Mutating an antibody Fv against a YdhG-like protein

How does an antibody hold a surface where flexible, charged side chains lie beside exposed aromatic rings? It has to cover the rings without stranding the charges away from water or a partner. This site on a YdhG-like domain-containing protein from Propionibacteriaceae posed that problem. Every structure and binding outcome here was predicted by computer, and none was measured.

Target sequence: MAENKPQTVDEYVESVPAASREHFDELRRLARESLPAATEVLGYGILGYQVPGRKGRAYISGWRDHVAIYPIPGDDELAAELAPFQRGKGTLWFTLTEPLPAELIRRTLRALLG

Starting Fv: VH: QVQLVQSGAEVKKPGSSVKVSCKASGYTSENYFFSWVRQAPGQGLEYLGIILLYNGLTNYNEKFKGRVTITADKSTSTAYMELSSLRSEDTAVYYCARQGPIGYYDDDASAVWGQGTMVTVSS VL: DVVMTQSPLSLPVTLGQPASISCRSSQSLVDGNTIAYLYWFQQRPGQSPRRLIYEVSDRASGVPDRFSGSGSGTDFTLKISRVEAEDVGVYYCMQRDIWSWTFGQGTKLEIK

Predicted structure:
Amino acid sequence: MAENKPQTVDEYVESVPAASREHFDELRRLARESLPAATEVLGYGILGYQVPGRKGRAYISGWRDHVAIYPIPGDDELAAELAPFQRGKGTLWFTLTEPLPAELIRRTLRALLG
Amino acid sequence: QVQLVQSGAEVKKPGSSVKVSCKASGYTSENYFFSWVRQAPGQGLEYLGIILLYNGLTNYNEKFKGRVTITADKSTSTAYMELSSLRSEDTAVYYCARQGPIGYYDDDASAVWGQGTMVTVSS
Amino acid sequence: DVVMTQSPLSLPVTLGQPASISCRSSQSLVDGNTIAYLYWFQQRPGQSPRRLIYEVSDRASGVPDRFSGSGSGTDFTLKISRVEAEDVGVYYCMQRDIWSWTFGQGTKLEIK
Repeated sequence: MAENKPQTVDEYVESVPAASREHFDELRRLARESLPAATEVLGYGILGYQVPGRKGRAYISGWRDHVAIYPIPGDDELAAELAPFQRGKGTLWFTLTEPLPAELIRRTLRALLG
Repeated sequence: QVQLVQSGAEVKKPGSSVKVSCKASGYTSENYFFSWVRQAPGQGLEYLGIILLYNGLTNYNEKFKGRVTITADKSTSTAYMELSSLRSEDTAVYYCARQGPIGYYDDDASAVWGQGTMVTVSS
Repeated sequence: DVVMTQSPLSLPVTLGQPASISCRSSQSLVDGNTIAYLYWFQQRPGQSPRRLIYEVSDRASGVPDRFSGSGSGTDFTLKISRVEAEDVGVYYCMQRDIWSWTFGQGTKLEIK
């Protein structure tokens, strides 16, 4: 029988598909760099970031055909720049066939928790 | 459009096992999850468990842990649910549902449901 | 360990009148900047459940605009602006994360 869902951050990270490994690892590096006071946690079954004593979380995930950031930051100007990546109300979707927009992602993560 | 087609109705005796299949037709990404939900006569919906197609990882409702086994064959986009040690209270319609990653926007961002499989457990 | 509680459990409605169904979670479905992953399903007699609303308020494809969802935190609502005969059935709210689904008890909508 297959093993249970990931129960730790390390288990989640190991479960990320090989196809998105490079993009996910870069996204995680950008998150750690942008949010030095944050801790990594599991939330919604994916990798979350939270700053002790502050409200809110940001999440990142890796899938077979994309990586994602959740949620959309509240800053209207930044949200407008992120519109090409937005899916649904709260997902930023990044294709594996293009480089991550690193500076935009840093700004996004700092706006969510920085 | 994606459809989920489940295997046919089953009549089983107490103490036996049942295995229900759920095949997705049309395009299916390995990012998809298959959930299993049941509904006893006149009752609400009850979640059993879920499997991620791509890697076979599962989660089960604690109530059913130890009796339910969910598996998948990604080459055929088919999920299976096996319930063992059947009792009369396991008589229900068993549904599969398919869902994408959380927050994945399109018509399958939430569940697409199979037609249901009636399982009757009687002595 | 989220519990979803619906009210009312039985909802008789006159044709053409509005209907409102409440769903309350035992824990907030929003943790600061996140979007609640709350859904509404319709189950007509003898049929599989059908998706009506995802992400609190977005109508699924093919769902009439008389259905609307709203809410935040712990309190969510499904509204039907004008009930039609085909709306008879049981309505479920559902919360998910990636690895689990949690349903409310269901609300049976009937025409009186």

Residues are numbered sequentially along each chain, without an antibody numbering scheme. In the starting model, CDR-H1 met target W63, R64 and D65, while CDR-H2 ran along the target's N-terminal segment. CDR-H3 reached target W93, and the light chain engaged target Y44 and K89. Each design was built on and compared with the best so far, called the template.

1. Heavy-chain T to N at position 58 yielded a predicted binder equivalent to the template, so it was not retained. This CDR-H2 residue made backbone-to-backbone hydrogen bonds with target E3 and K5 both before and after. Such bonds need no particular side chain, which probably explained the tolerance.

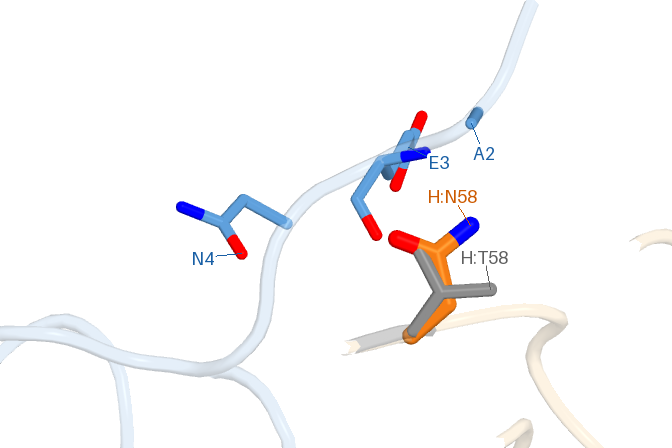
Heavy-chain T to N at position 58, with the old side chain gray, the new one orange, and target A2, E3 and N4 blue. These views use one predicted model apiece and draw its polar contacts as dashes; the text goes by what most predictions agree on, which may be fewer bonds.

2. With heavy-chain Y to R at position 54, predicted binding was greatly diminished. The CDR-H2 tyrosine had rested against target P17 and R64 and hydrogen-bonded to the backbone of target S15. The variant could not be placed reliably, so the cause was uncertain, though replacing a ring with a positive charge near target R64 was a plausible one.

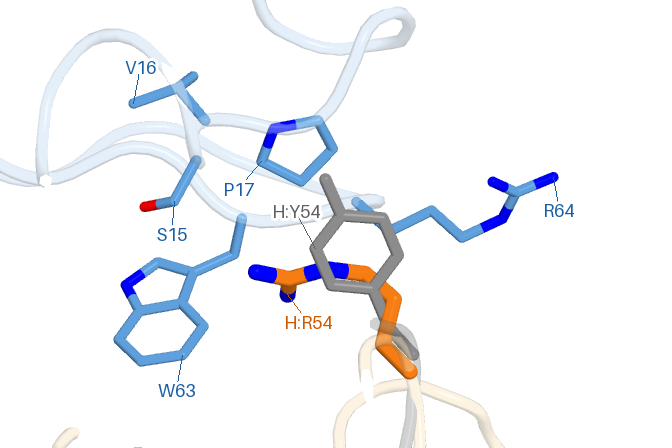
Heavy-chain Y to R at position 54, with target S15, P17, W63 and R64.

3. For the design carrying heavy-chain Y to S at position 104 and light-chain D to N at position 58, modelled association was strongly disfavored relative to the template. In CDR-H3, tyrosine had lain against target W93, whereas serine only grazed target T91. In CDR-L2, asparagine still touched target K89 but could not form the salt bridge, and light-chain E55 lost its hydrogen bonds to that lysine. This design alone could not apportion the cost.

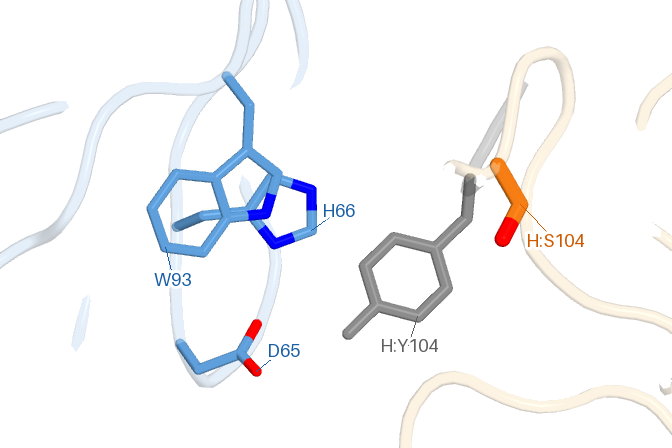
Heavy-chain Y to S at position 104, with target D65, H66 and W93.

4. The design bearing heavy-chain F to I at position 33 and light-chain S to T at position 57 underperformed the template in the prediction. Isoleucine in CDR-H1 lost the phenylalanine's contact with target W63. Threonine in CDR-L2 preserved a hydrogen bond to target K89, although those from light-chain E55 disappeared again. The missing ring was a reasonable suspect, but neither mutation was tested alone.

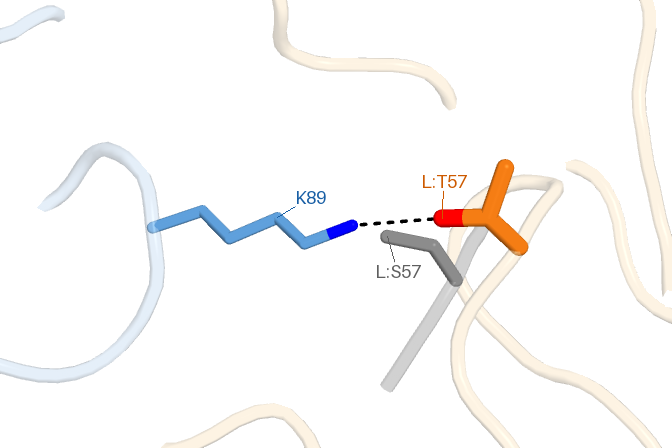
Light-chain S to T at position 57, with target K89.

5. According to the prediction, the variant with light-chain D to R at position 97 bound far worse than the template. The CDR-L3 aspartate had sat against target Y44. No dependable pose emerged for the variant, leaving only the inference that a longer, oppositely charged side chain fitted poorly there.

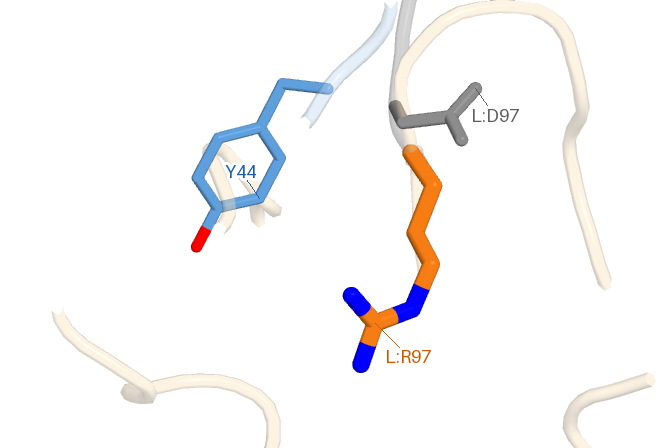
Light-chain D to R at position 97 near target Y44, with the variant laid onto the template's pose.

6. Heavy-chain T to Q at position 58 and N to Q at position 59 left the Fv a weaker predicted binder. Heavy-chain Q59 still met target K5, but Q58 only brushed the target's N-terminal segment, without the backbone bonds to target E3 and K5. Because asparagine at position 58 had preserved both those bonds and the predicted binding, disturbed backbone pairing was a likely cause, whichever glutamine produced it.

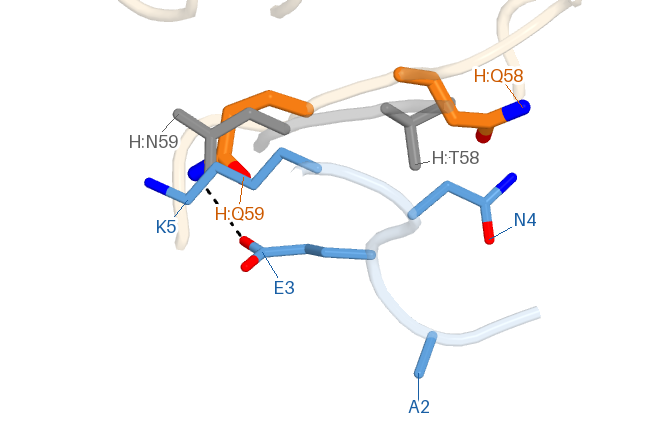
Heavy-chain T to Q at position 58 and N to Q at position 59, with target A2 through K5.

7. Heavy-chain P to A at position 101 and light-chain T to G at position 34 yielded a looser binder in the model. The CDR-H3 alanine kept proline's contact with target W63, and the CDR-L1 position had no stable contact either way. Elsewhere, light-chain I98 lost its backbone bond with target Y44 and its packing against target I46. Both mutations allow more backbone freedom, so the loops may have been less well held.

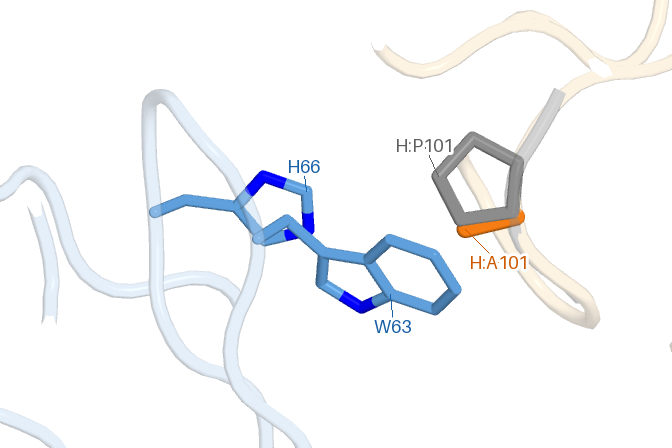
Heavy-chain P to A at position 101, with target W63 and H66.

8. In the presence of heavy-chain L to I at position 57 and light-chain E to T at position 55, computed binding appeared essentially unaffected. Isoleucine in CDR-H2 kept contact with target E3 but not P6. Threonine in CDR-L2 still bonded to target K89 through its own backbone, while glutamate's side-chain bond was gone. Both lost contacts seemed dispensable, at least in this combination.

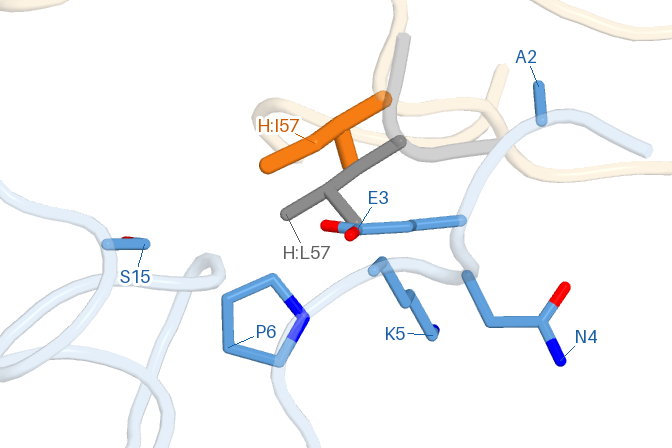
Heavy-chain L to I at position 57, with target A2 through P6 and S15.

9. For the design carrying heavy-chain Y to F at position 105, predicted association was on par with the template. The CDR-H3 tyrosine had leaned on target R87 and G88, whereas phenylalanine made no lasting contact. That packing apparently contributed little.

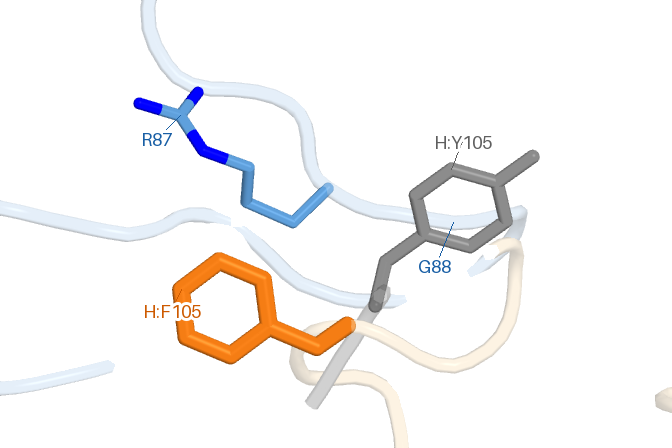
Heavy-chain Y to F at position 105, with target R87 and G88.

10. The design bearing light-chain D to P at position 58 performed like the template in the model. Proline stayed against target K89 without the salt bridge, perhaps cheaply because ion pairs often barely repay the cost of shedding water. This pointed toward the loss of heavy-chain Y104 as the larger problem in design 3, without proving it.

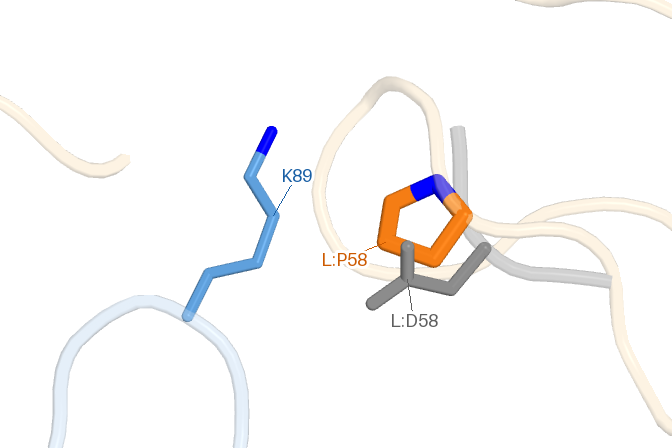
Light-chain D to P at position 58, with target K89.

11. According to the prediction, the variant with heavy-chain Y to P at position 105 bound about as well as the template. Proline only skimmed target R87 and W93, while heavy-chain I102 lost its packing against target Y44 and heavy-chain G103 its bond to target T91. Position 105 evidently needed no ring. The starting Fv remained the template.

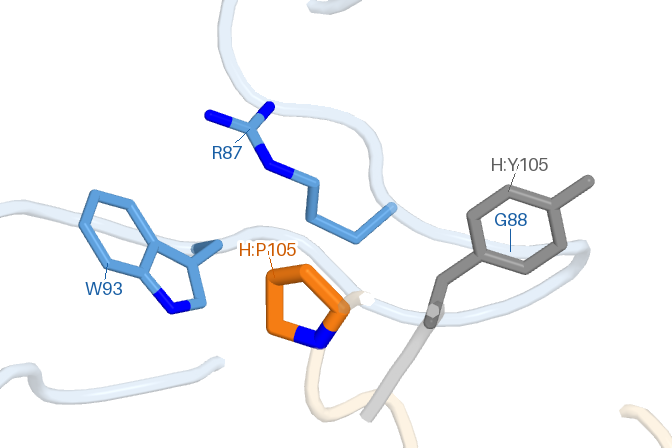
Heavy-chain Y to P at position 105, with target R87, G88 and W93.

12. Heavy-chain N to D at position 31 and light-chain I to L at position 35 left the Fv a stronger predicted binder, and it became the template. The CDR-H1 aspartate kept asparagine's contacts with target W63 and the R64 backbone, gave up a hydrogen bond to target D65, and added packing and a salt bridge with target R64. In CDR-L1, isoleucine had touched target K89 and G90, whereas leucine lay against target Y44 and Y70 and bonded to Y44 through its own backbone. The pose shifted, and heavy-chain E30 lost its salt bridge to target R64. Charge pairing and better coverage of the rings could each have helped, but their effects were not separated.

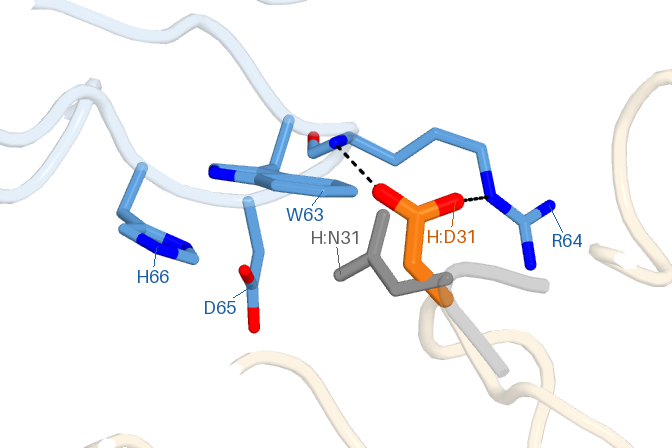
Heavy-chain N to D at position 31, with target W63, R64, D65 and H66.

13. Heavy-chain A to D at position 109, applied to this new template, yielded a tighter predicted binder and was carried forward. Neither residue at this CDR-H3 position made stable contact with the target. Elsewhere, heavy-chain E30 regained its salt bridge with target R64, while heavy-chain S29 lost a backbone bond to it. The effect was presumably indirect, through loop shape or overall charge, and the contacts did not reveal how.

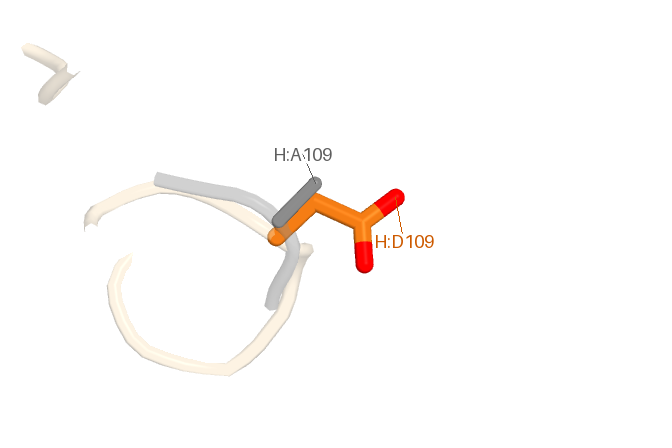
Heavy-chain A to D at position 109, with no target residue near enough to be drawn.

14. With light-chain Y to N at position 37, modelled binding appeared diminished. The CDR-L1 tyrosine had only just reached target G90, and asparagine made no persistent contact. So small a difference hardly explained the result, though the ring may have supported neighboring loops.

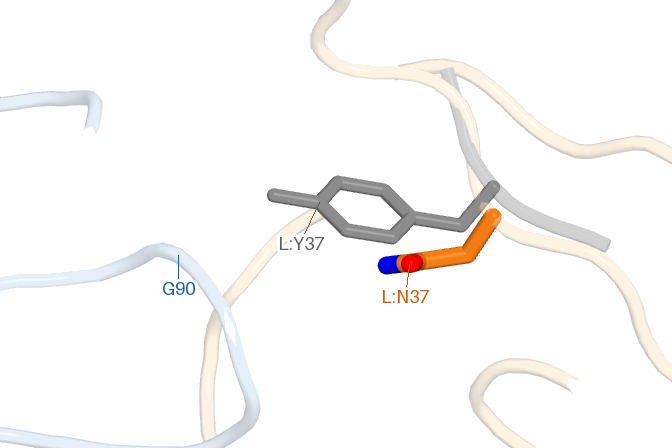
Light-chain Y to N at position 37, with target G90.

15. For the design carrying heavy-chain Y to I at position 54, predicted association was strongly disfavored relative to the template. Tyrosine had covered target P17, whereas isoleucine met target W63 in a different pose. Together with the arginine result, this suggested that the position needed a flat ring against the proline, and that hydrophobicity alone was insufficient.

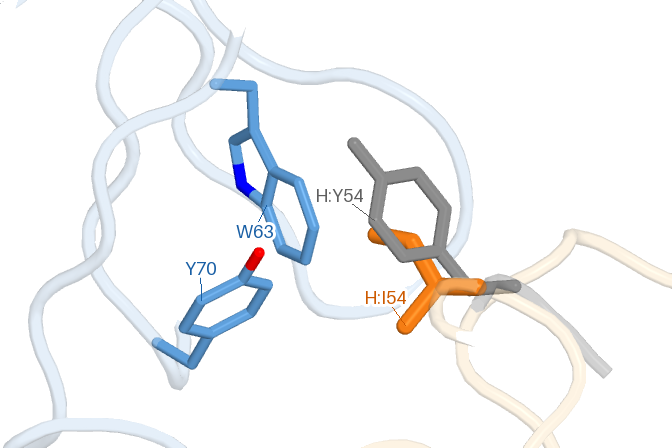
Heavy-chain Y to I at position 54 near target W63 and Y70, with the template laid onto the variant's pose.

Design 13 was the best overall and was predicted to bind far better than the starting Fv. It carried heavy-chain N to D at position 31, heavy-chain A to D at position 109, and light-chain I to L at position 35.

Final Fv: VH: QVQLVQSGAEVKKPGSSVKVSCKASGYTSEDYFFSWVRQAPGQGLEYLGIILLYNGLTNYNEKFKGRVTITADKSTSTAYMELSSLRSEDTAVYYCARQGPIGYYDDDDSAVWGQGTMVTVSS VL: DVVMTQSPLSLPVTLGQPASISCRSSQSLVDGNTLAYLYWFQQRPGQSPRRLIYEVSDRASGVPDRFSGSGSGTDFTLKISRVEAEDVGVYYCMQRDIWSWTFGQGTKLEIK

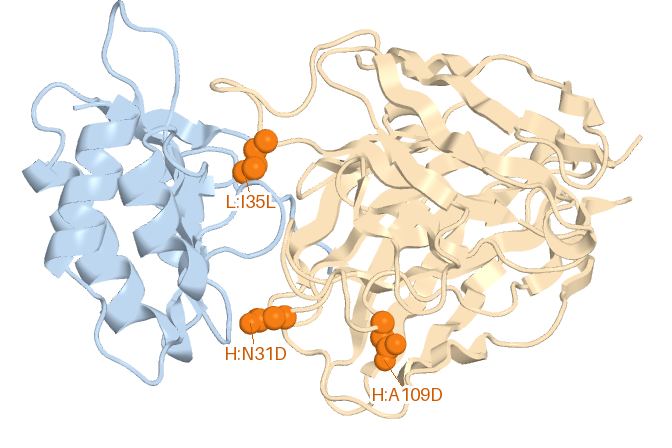
The final complex, with the target pale blue, the Fv pale orange, and side chains that differ from the start as orange spheres.

The predictions favored acidic residues at heavy-chain positions 30 and 31 facing target R64, together with leucine at light-chain position 35 against target Y44, Y59 and Y70. They also favored aspartate at heavy-chain position 109, outside the direct contacts, and a CDR-H2 backbone paired with target E3 and K5. Among the aromatic residues, the evidence was clearest for keeping heavy-chain Y54 on target P17, and light-chain Y37 despite its scant contact. Support for heavy-chain F33 on target W63 and heavy-chain Y104 on target W93 came only from paired mutations.

The predictions disfavored removing those rings, placing arginine at light-chain position 97, putting glutamines at both heavy-chain positions 58 and 59, and combining alanine at heavy-chain position 101 with glycine at light-chain position 34. Heavy-chain position 105 and the light-chain acids beside target K89 tolerated some substitutions, but with no predicted gain.